# Two Helices on an Ester Cyclase: Reading a Binder Interface

## How the starting design sits

Our target is an ester cyclase from *Mucilaginibacter*, and our binder is a 93-residue minibinder. Structures and outcomes alike are computed: the direction of every binding change is a prediction that no measurement has confirmed.

Target sequence: MKLAENLQKVSALDRAWNERRWDDYSSFYSDEVVVFINGMTNPQNKRDFLIAARSICELFPDNQVLIDPYINLFASGNESLTCSVAWVMGSKTDAFVFGDYLFKPKYSNYAVTVAAVRGWRNGKVIMQRVWFDVEQLLSRVSMSRIRK

Starting binder sequence: MKDLVKILEKIVDKHVNEYDENDKESVDMYLHTARVVYQIVEDFIEEIKDSEEDKEAYEKLLKIRERLIDLIPELEEARKEVRKRLAEEEGEN

The predicted pose of the binder on its target:
């Protein structure tokens, strides 16, 4: 029962992202959430994470996460894991930042496999870690680690 | 951590049992997903390697990593074979 509720919230969270409903998207996250991207040295707080999320979607307005169905969608206890394809569509060649990395797209259209682990407390995400397929990404972008 | 390990075990079980080795999209999807899951497992191994309370989870993550080390080359070979077969079919046209 709680597992079904958490799975519904995960789907609603990604749907809010896909529809650019930022107030709804933000409401899934605790004000004290910590967000990690692929081994980030310095995690993001909620404010910086949401700024980055909006920036990615402004840079790639056709960006969508595939959720019907996810490649993987599992929950156990207070944790959930999703694997999916994040579509980055368009003719953008401008560099963008995601996590500790600077990306410069090589192509106008590409897809990247992405996974997220989320910890839930009181119906909100308190911890989020995001991973993407490094080989898949490197084949389609130039990637540089941001100096820490 | 024990809940995450259960999730990761289920994902690896799914990947072993469900990819279609004859379908390029299925092989690509499962290969790239397996690589992402491998990175998740590696990151959590490093995070909890010195944690006494997570010792059982750590040992299970090591076993999951061994399964992925075996699985990923199998998926890479399947991708190679699918690409070879598609190239041969194009040459027949």

Two binder helices do the work. On helix 1, Ile7 and Ile11 lie against a largely hydrophobic stretch of target strand around Phe74 and Leu81, Lys10 also covers Phe74, and Asp3 hydrogen-bonds to the target's Ser76. On helix 2, Val36, Gln39, Ile40 and Phe44 gather around the target's Trp131, while His32, Arg35, Asp43 and Glu47 make polar or charged contacts nearby. Helix 3 has no steady contact with the target.

Each round tests substitutions on the best design so far, which we call the reference. If a variant is predicted to bind better, it becomes the reference; otherwise its substitutions are dropped.

## The ends of helix 1 and the face of helix 2

Is D3E/K14I bad news for binding? Yes, predicted binding suffers. Glu3 keeps Asp3's hydrogen bond and packing at the target's Ser76. Lys14, however, had hydrogen-bonded to the backbone of Ile71, and Ile14 packs on Phe74 instead. Ile7 also loses Ser80, and Gln39 loses Trp131. A likely reason is that Ile cannot replace the polar contact Lys made. The starting design remains the reference.

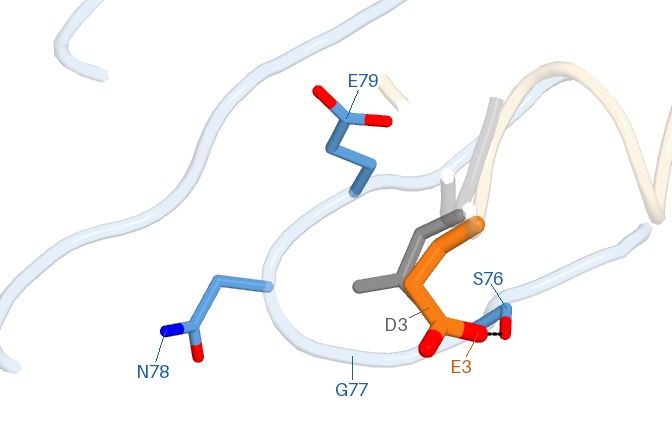
Close-up of D3E, with the old side chain in gray, the new one in orange and target residues Ser76, Gly77, Asn78 and Glu79 in blue. Here and below, any dashes link polar atoms that lie close in one sampled model; some don't hold up in repeat predictions, and the text doesn't count them.

What is the best estimate for R35L/I40Y: does it strengthen, weaken or preserve binding to the target? It weakens it greatly, by this computed estimate. In the reference, Arg35 forms a salt bridge with the target's Glu135 and Ile40 packs on Trp131. The variant's modelled pose is too uncertain to read new contacts from, but Leu35 has no charge to offer Glu135, which may be part of the trouble. Both substitutions are dropped.

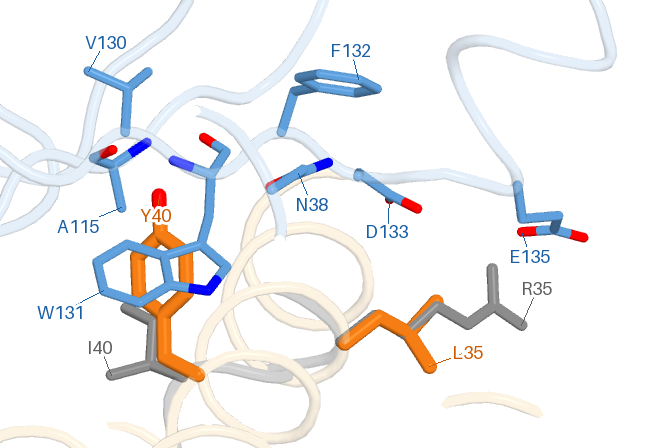
Close-up of R35L and I40Y, laid onto the earlier design's pose, near target residues Trp131, Asp133 and Glu135.

Does H32K/D43V make the association less stable? Yes, it is predicted to be less stable. His32 had hydrogen-bonded to the target's Asp133 and packed on Gln136; Lys32 instead lies close to Arg140, another positive charge. Val43 still packs on Trp131 but loses Asp43's hydrogen bond to it. Arg35's salt bridge with Glu135 and Gln39's packing on Trp131 also vanish. Repulsion between Lys32 and Arg140 probably contributes, though the round cannot separate the two substitutions. The reference stands.

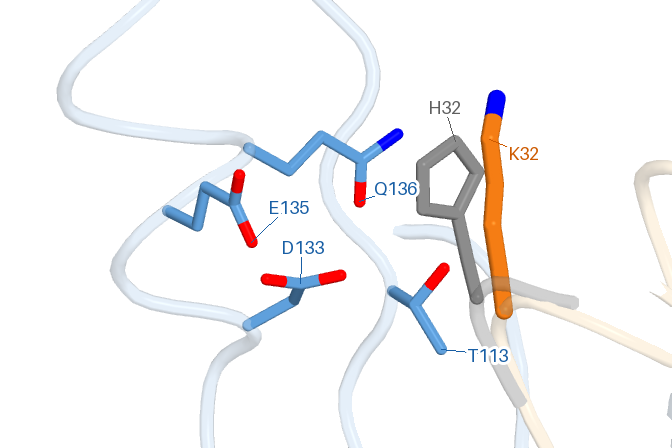
Close-up of H32K, with target residues Thr113, Asp133, Glu135 and Gln136.

## Helix 1 along the target strands

How should I7L/Q39P be ranked against the reference? Far below it, according to the prediction. Ile7 had packed across Phe74, Ala75, Ser76, Ser80 and Leu81 of the target, and Gln39 on Trp131. No dependable pose emerges for the variant, so its contacts explain nothing directly. Proline generally fits poorly inside a helix, which makes Pro39 a plausible culprit. The reference is unchanged.

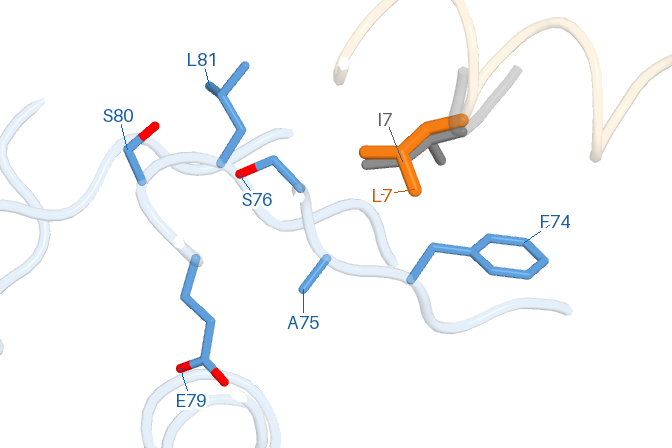
Close-up of I7L, with target residues Phe74, Ala75, Ser76, Glu79, Ser80 and Leu81.

Is L8F/R79F going to bind the target worse? Yes, worse, the modelling suggests. Leu8 had only grazed the target's Leu81, whereas Phe8 packs firmly on it. Residue 79, on helix 3, has no steady target contact before or after. Elsewhere, Leu4 gains packing on the target's Glu79, but Asp3 now lies near that same negative charge and His32 loses its hydrogen bond to Asp133. The repulsion at Asp3 may outweigh the added packing. Neither substitution is kept.

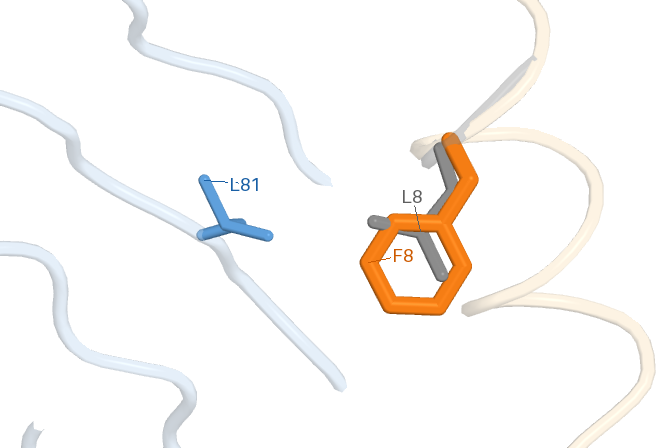
Close-up of L8F, with target residue Leu81.

Is I11Q/R79I bad news for binding? Yes, binding is expected to suffer. Ile11 had packed on the target's Asn72, Phe74 and Leu81. Gln11 gains a hydrogen bond to Asn72 but gives up Leu81. Lys14 also gains a hydrogen bond and packing at Asn72, while Gln39 exchanges Trp131 for a hydrogen bond to Asn38. Position 79 again touches nothing steadily. The likely lesson is that a polar side chain suits this hydrophobic surface less well, even when it finds a partner. We return to the reference.

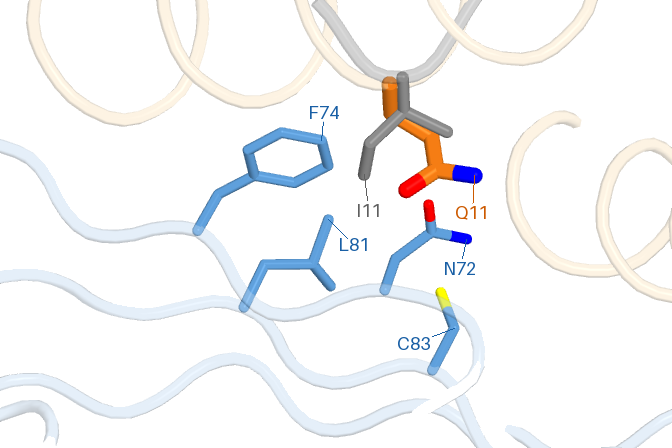
Close-up of I11Q, with target residues Asn72, Phe74, Leu81 and Cys83.

And I7L/M29F: does it strengthen, weaken or preserve binding? It weakens it greatly, by computed estimate. Leu7 keeps Phe74 and Ala75 but loses Ser76, Ser80 and Leu81. Phe29 keeps Ile71 and adds Trp87, and Arg35 gains a salt bridge with Asp133. Against that, Asp3 loses its hydrogen bond to Ser76, Leu4 its backbone hydrogen bond to Glu79, and Ile11 its packing on Leu81. Leu is as hydrophobic as Ile, so the lost contacts along helix 1 seem a likelier cause than polarity. The variant is set aside.

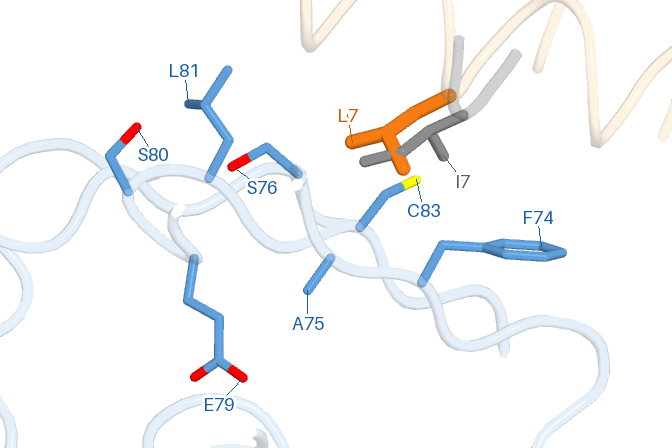
Close-up of I7L, with target residues Phe74, Ala75, Ser76, Ser80 and Leu81 among those drawn.

Does L4F/K10F make the association less stable? Yes, much less stable, as predicted. Phe4 still packs on the target's Val117 and Phe10 still packs on Phe74, but residue 4 loses its backbone hydrogen bond to Glu79. Asp3 loses its hydrogen bond to Ser76, and Ile7 gives up Ser76 and Ser80 while gaining Cys83. Perhaps the bulk of the new rings disturbs the neighbours; which ring matters more is unknown. The starting design is still the reference.

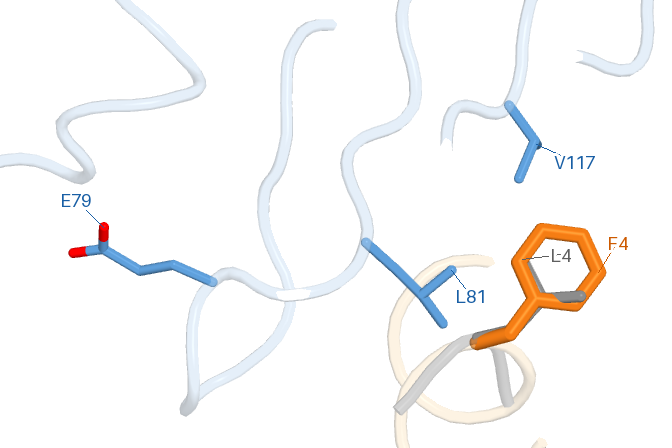
Close-up of L4F, with target residues Glu79, Leu81 and Val117.

## Polar contacts at Asp3 and His32

How should D3L/H32L be ranked? Far below the reference, on the computed evidence. Asp3 had hydrogen-bonded to the target's Ser76, and His32 to its Asp133. The variant has no trustworthy pose, so we cannot see what replaces those contacts. Still, Leu's side chain cannot hydrogen-bond, and losing both polar partners is a reasonable suspicion. Asp3 and His32 stay.

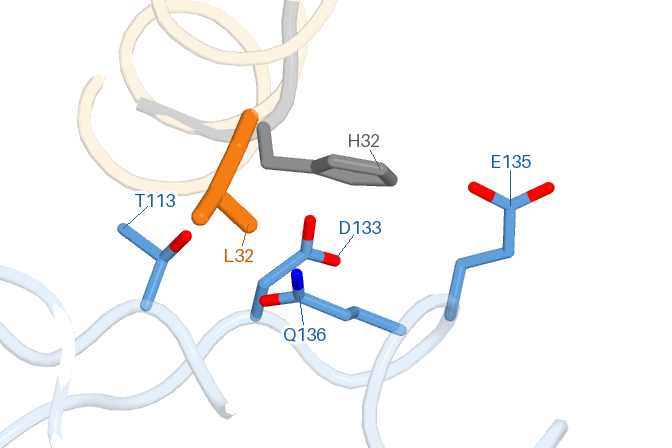
Close-up of H32L, laid onto the earlier design's pose, with target residues Thr113, Asp133, Glu135 and Gln136.

## Around positions 10 and 44

Is K10R/F44Y going to bind the target worse? No, better, the prediction says. Arg10 keeps Lys10's packing on Phe74 and adds a hydrogen bond to the backbone of Ala75. Tyr44 keeps Phe44's packing on Trp131, adds Met40 and hydrogen-bonds to Arg129. Lys14 gains a hydrogen bond to Asn72, though Glu47 loses its salt bridge with Arg129. Tyr plausibly helps by keeping an aromatic ring while adding a polar group, but the two changes came together. Both are carried forward in a new reference.

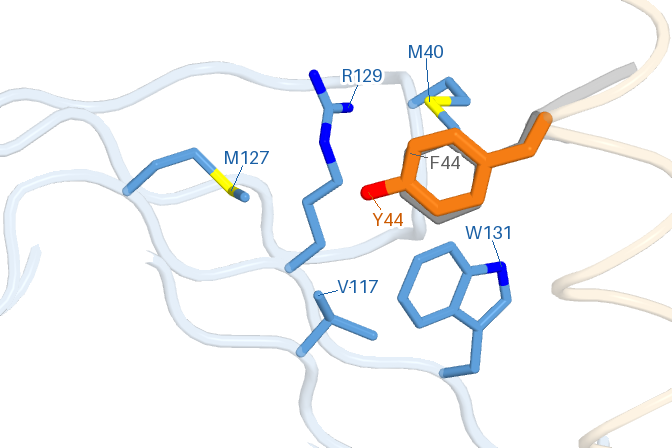
Close-up of F44Y, with target residues Met40, Arg129 and Trp131 among those drawn.

Is R10M/T33A, made on that new reference, bad news for binding? No, good news: binding is predicted to rise again. Met10 still packs on the target's Phe74 but loses Arg10's hydrogen bond to Ala75. Ala33 keeps Thr33's packing on Ile71 but loses Cys83, and Lys14 loses its hydrogen bond to Asn72. The listed contacts only shrink, so they do not explain the gain. The reference now carries Met10, Ala33 and Tyr44.

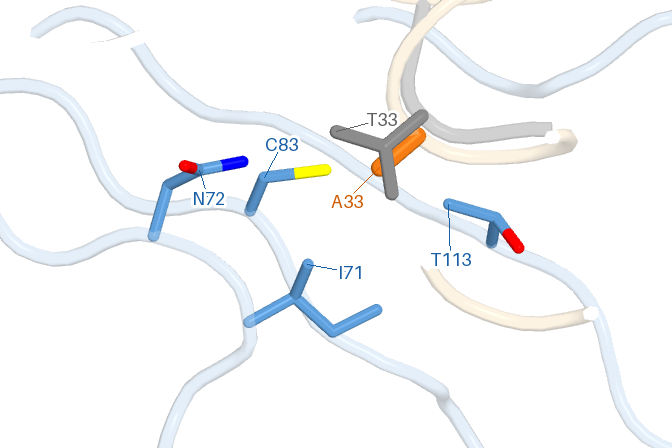
Close-up of T33A, with target residues Ile71, Asn72, Cys83 and Thr113.

Does M10R/M29K strengthen, weaken or preserve binding? It roughly preserves it, by this computed estimate. Arg10 still packs on the target's Phe74 and Lys29 on Ile71, while Tyr30 gains packing on Ile71. Arg and Lys both have long side chains, which may be why they can cover the same residues as Met. With no clear gain, the reference keeps Met10 and Met29.

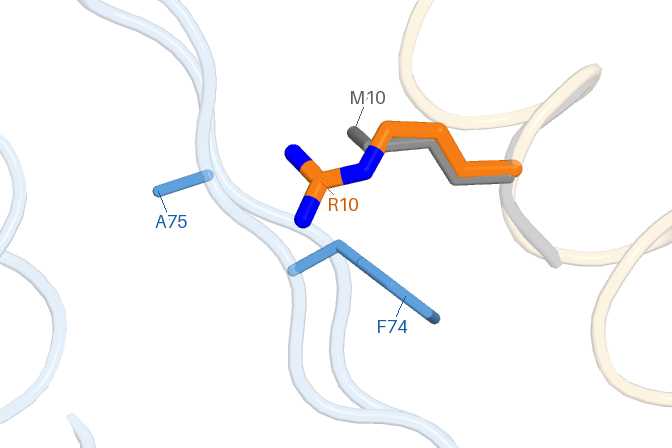
Close-up of M10R, with target residues Phe74 and Ala75.

Does M10Y/Y44V make the association less stable? Yes, much less stable, by prediction. Tyr10 still packs on Phe74, but Val44 has no steady contact where Tyr44 had packed on Met40 and Trp131 and hydrogen-bonded to Arg129. Asp43 also loses Met40. Leu4 regains a backbone hydrogen bond to Glu79, and Glu47 a salt bridge with Arg129, evidently without compensating. Val is smaller and lacks both the ring and the polar group, a likely part of the loss. The reference holds.

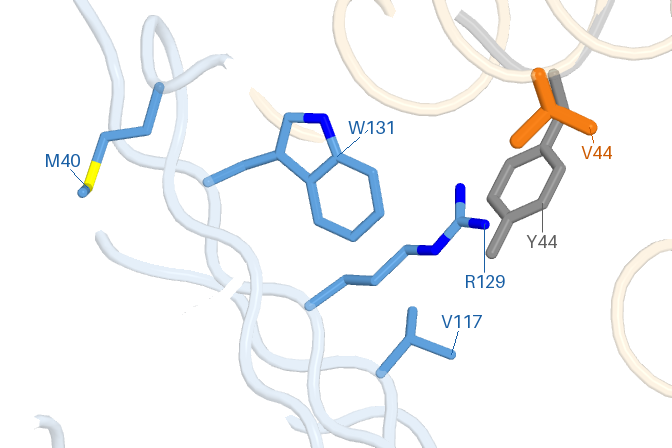
Close-up of Y44V, with target residues Met40, Val117, Arg129 and Trp131.

## Across both helices

How should I7Y/I40V be ranked? Far below the reference, the modelling indicates. Val40 still packs on Trp131. Tyr7 gains hydrogen bonds to Ser76 and to the backbone of Ala75 and Ser76, but loses Ile7's packing on Ser76, Glu79 and Ser80. Leu8 gains Leu81 and Glu47 gains a salt bridge with Arg129, yet Asp3 comes near Glu79's like charge, Lys14 loses Phe74 and His15 loses its hydrogen bond to Asn72. Tyr's greater size may be what unsettles this site. Neither change is adopted.

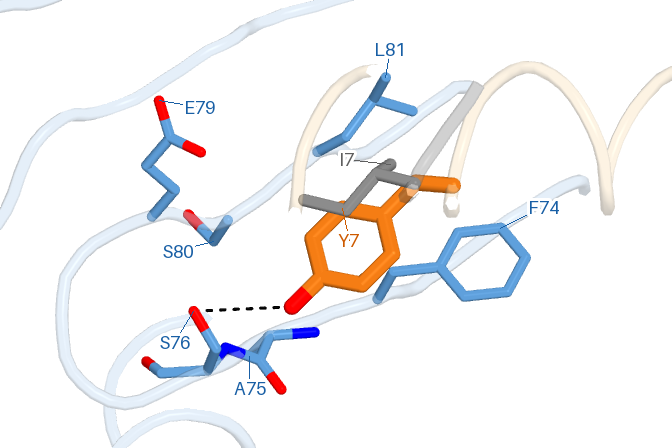
Close-up of I7Y, with target residues Phe74, Ala75, Ser76, Glu79, Ser80 and Leu81.

Is L4K/Y44E going to bind the target worse? Yes, far worse, the computation suggests. Lys4 hardly meets Val117, on which Leu4 had packed. Glu44 forms a salt bridge with Arg129, as does Glu47, but Tyr44's packing on Met40 and Trp131 is gone, and so is Asp43's on Met40. The added charge pairs probably do not repay the lost hydrophobic and aromatic packing. Leu4 and Tyr44 remain.

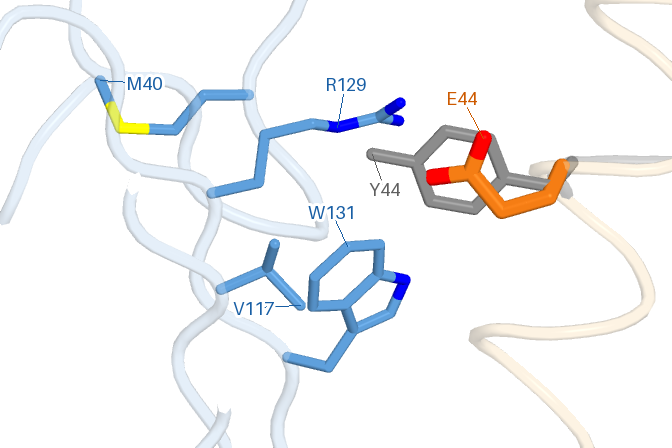
Close-up of Y44E, with target residues Met40, Val117, Arg129 and Trp131.

Is D3S/K14R bad news for binding? Yes, predicted binding suffers. Ser3 still packs on Ser76 and now hydrogen-bonds to its backbone, in place of Asp3's hydrogen bond to Ser76 itself. Arg14 keeps Lys14's contacts with Ile71 and Phe74 and adds a hydrogen bond to Asn72, and Val36 gains Phe132. Nothing here accounts for the decline. Asp3 and Lys14 are retained.

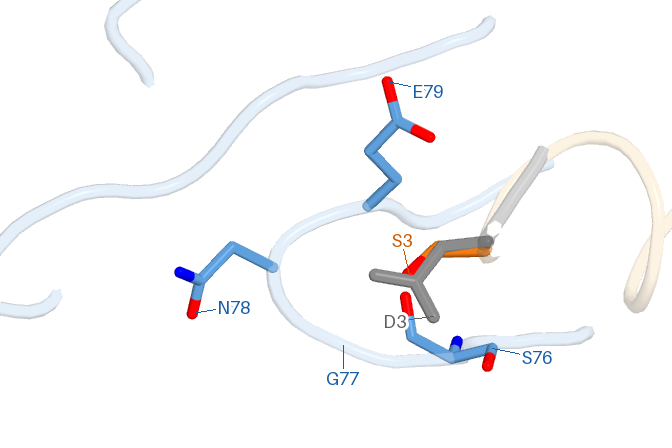
Close-up of D3S, with target residues Ser76, Gly77, Asn78 and Glu79.

The overall best is therefore the reference carrying K10M/T33A/F44Y, predicted to bind far better than the starting design.

Final binder sequence: MKDLVKILEMIVDKHVNEYDENDKESVDMYLHAARVVYQIVEDYIEEIKDSEEDKEAYEKLLKIRERLIDLIPELEEARKEVRKRLAEEEGEN

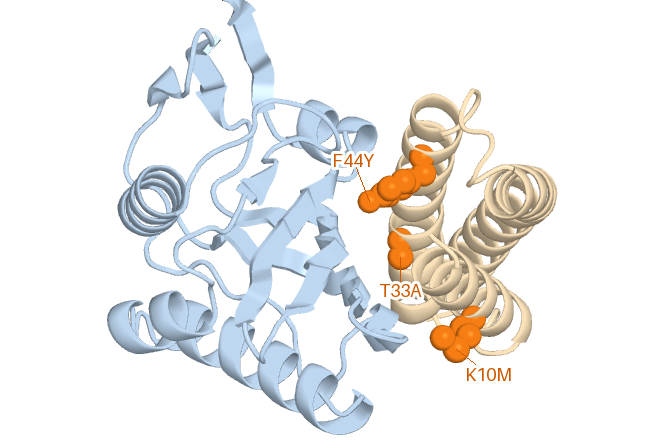
The whole final complex, with the target in pale blue, the binder in pale orange and the side chains that differ from the start as orange spheres.

## What this target wants from a binder

On helix 1, the predictions favor hydrophobic side chains at 4, 7 and 11, facing Val117 and the Phe74–Leu81 region. Ile7 looks especially sensitive: every round replacing it with Leu or Tyr falls far behind, though always with a partner change. Position 10 accepts Met or Arg over Phe74, while the rounds bringing in Phe or Tyr fare badly. Asp at 3 and Lys at 14 are favored over the alternatives tried, but no round isolates either.

On helix 2, the predictions favor Tyr at 44, where an aromatic ring meets Trp131 and a polar group meets Arg129; Val and Glu each give up part of that. Keep Ile40 and Gln39 on Trp131, His32 near Asp133, Arg35 opposite Glu135 and Asp43 hydrogen-bonded to Trp131. Small Ala33 and either Met or Lys at 29 appear acceptable beside Ile71.

What should be avoided? Positive charge at 32 near Arg140, proline within helix 2, and polar contacts bought by giving up hydrophobic packing. Most of these lessons rest on paired substitutions, so treat them as leads to test one at a time.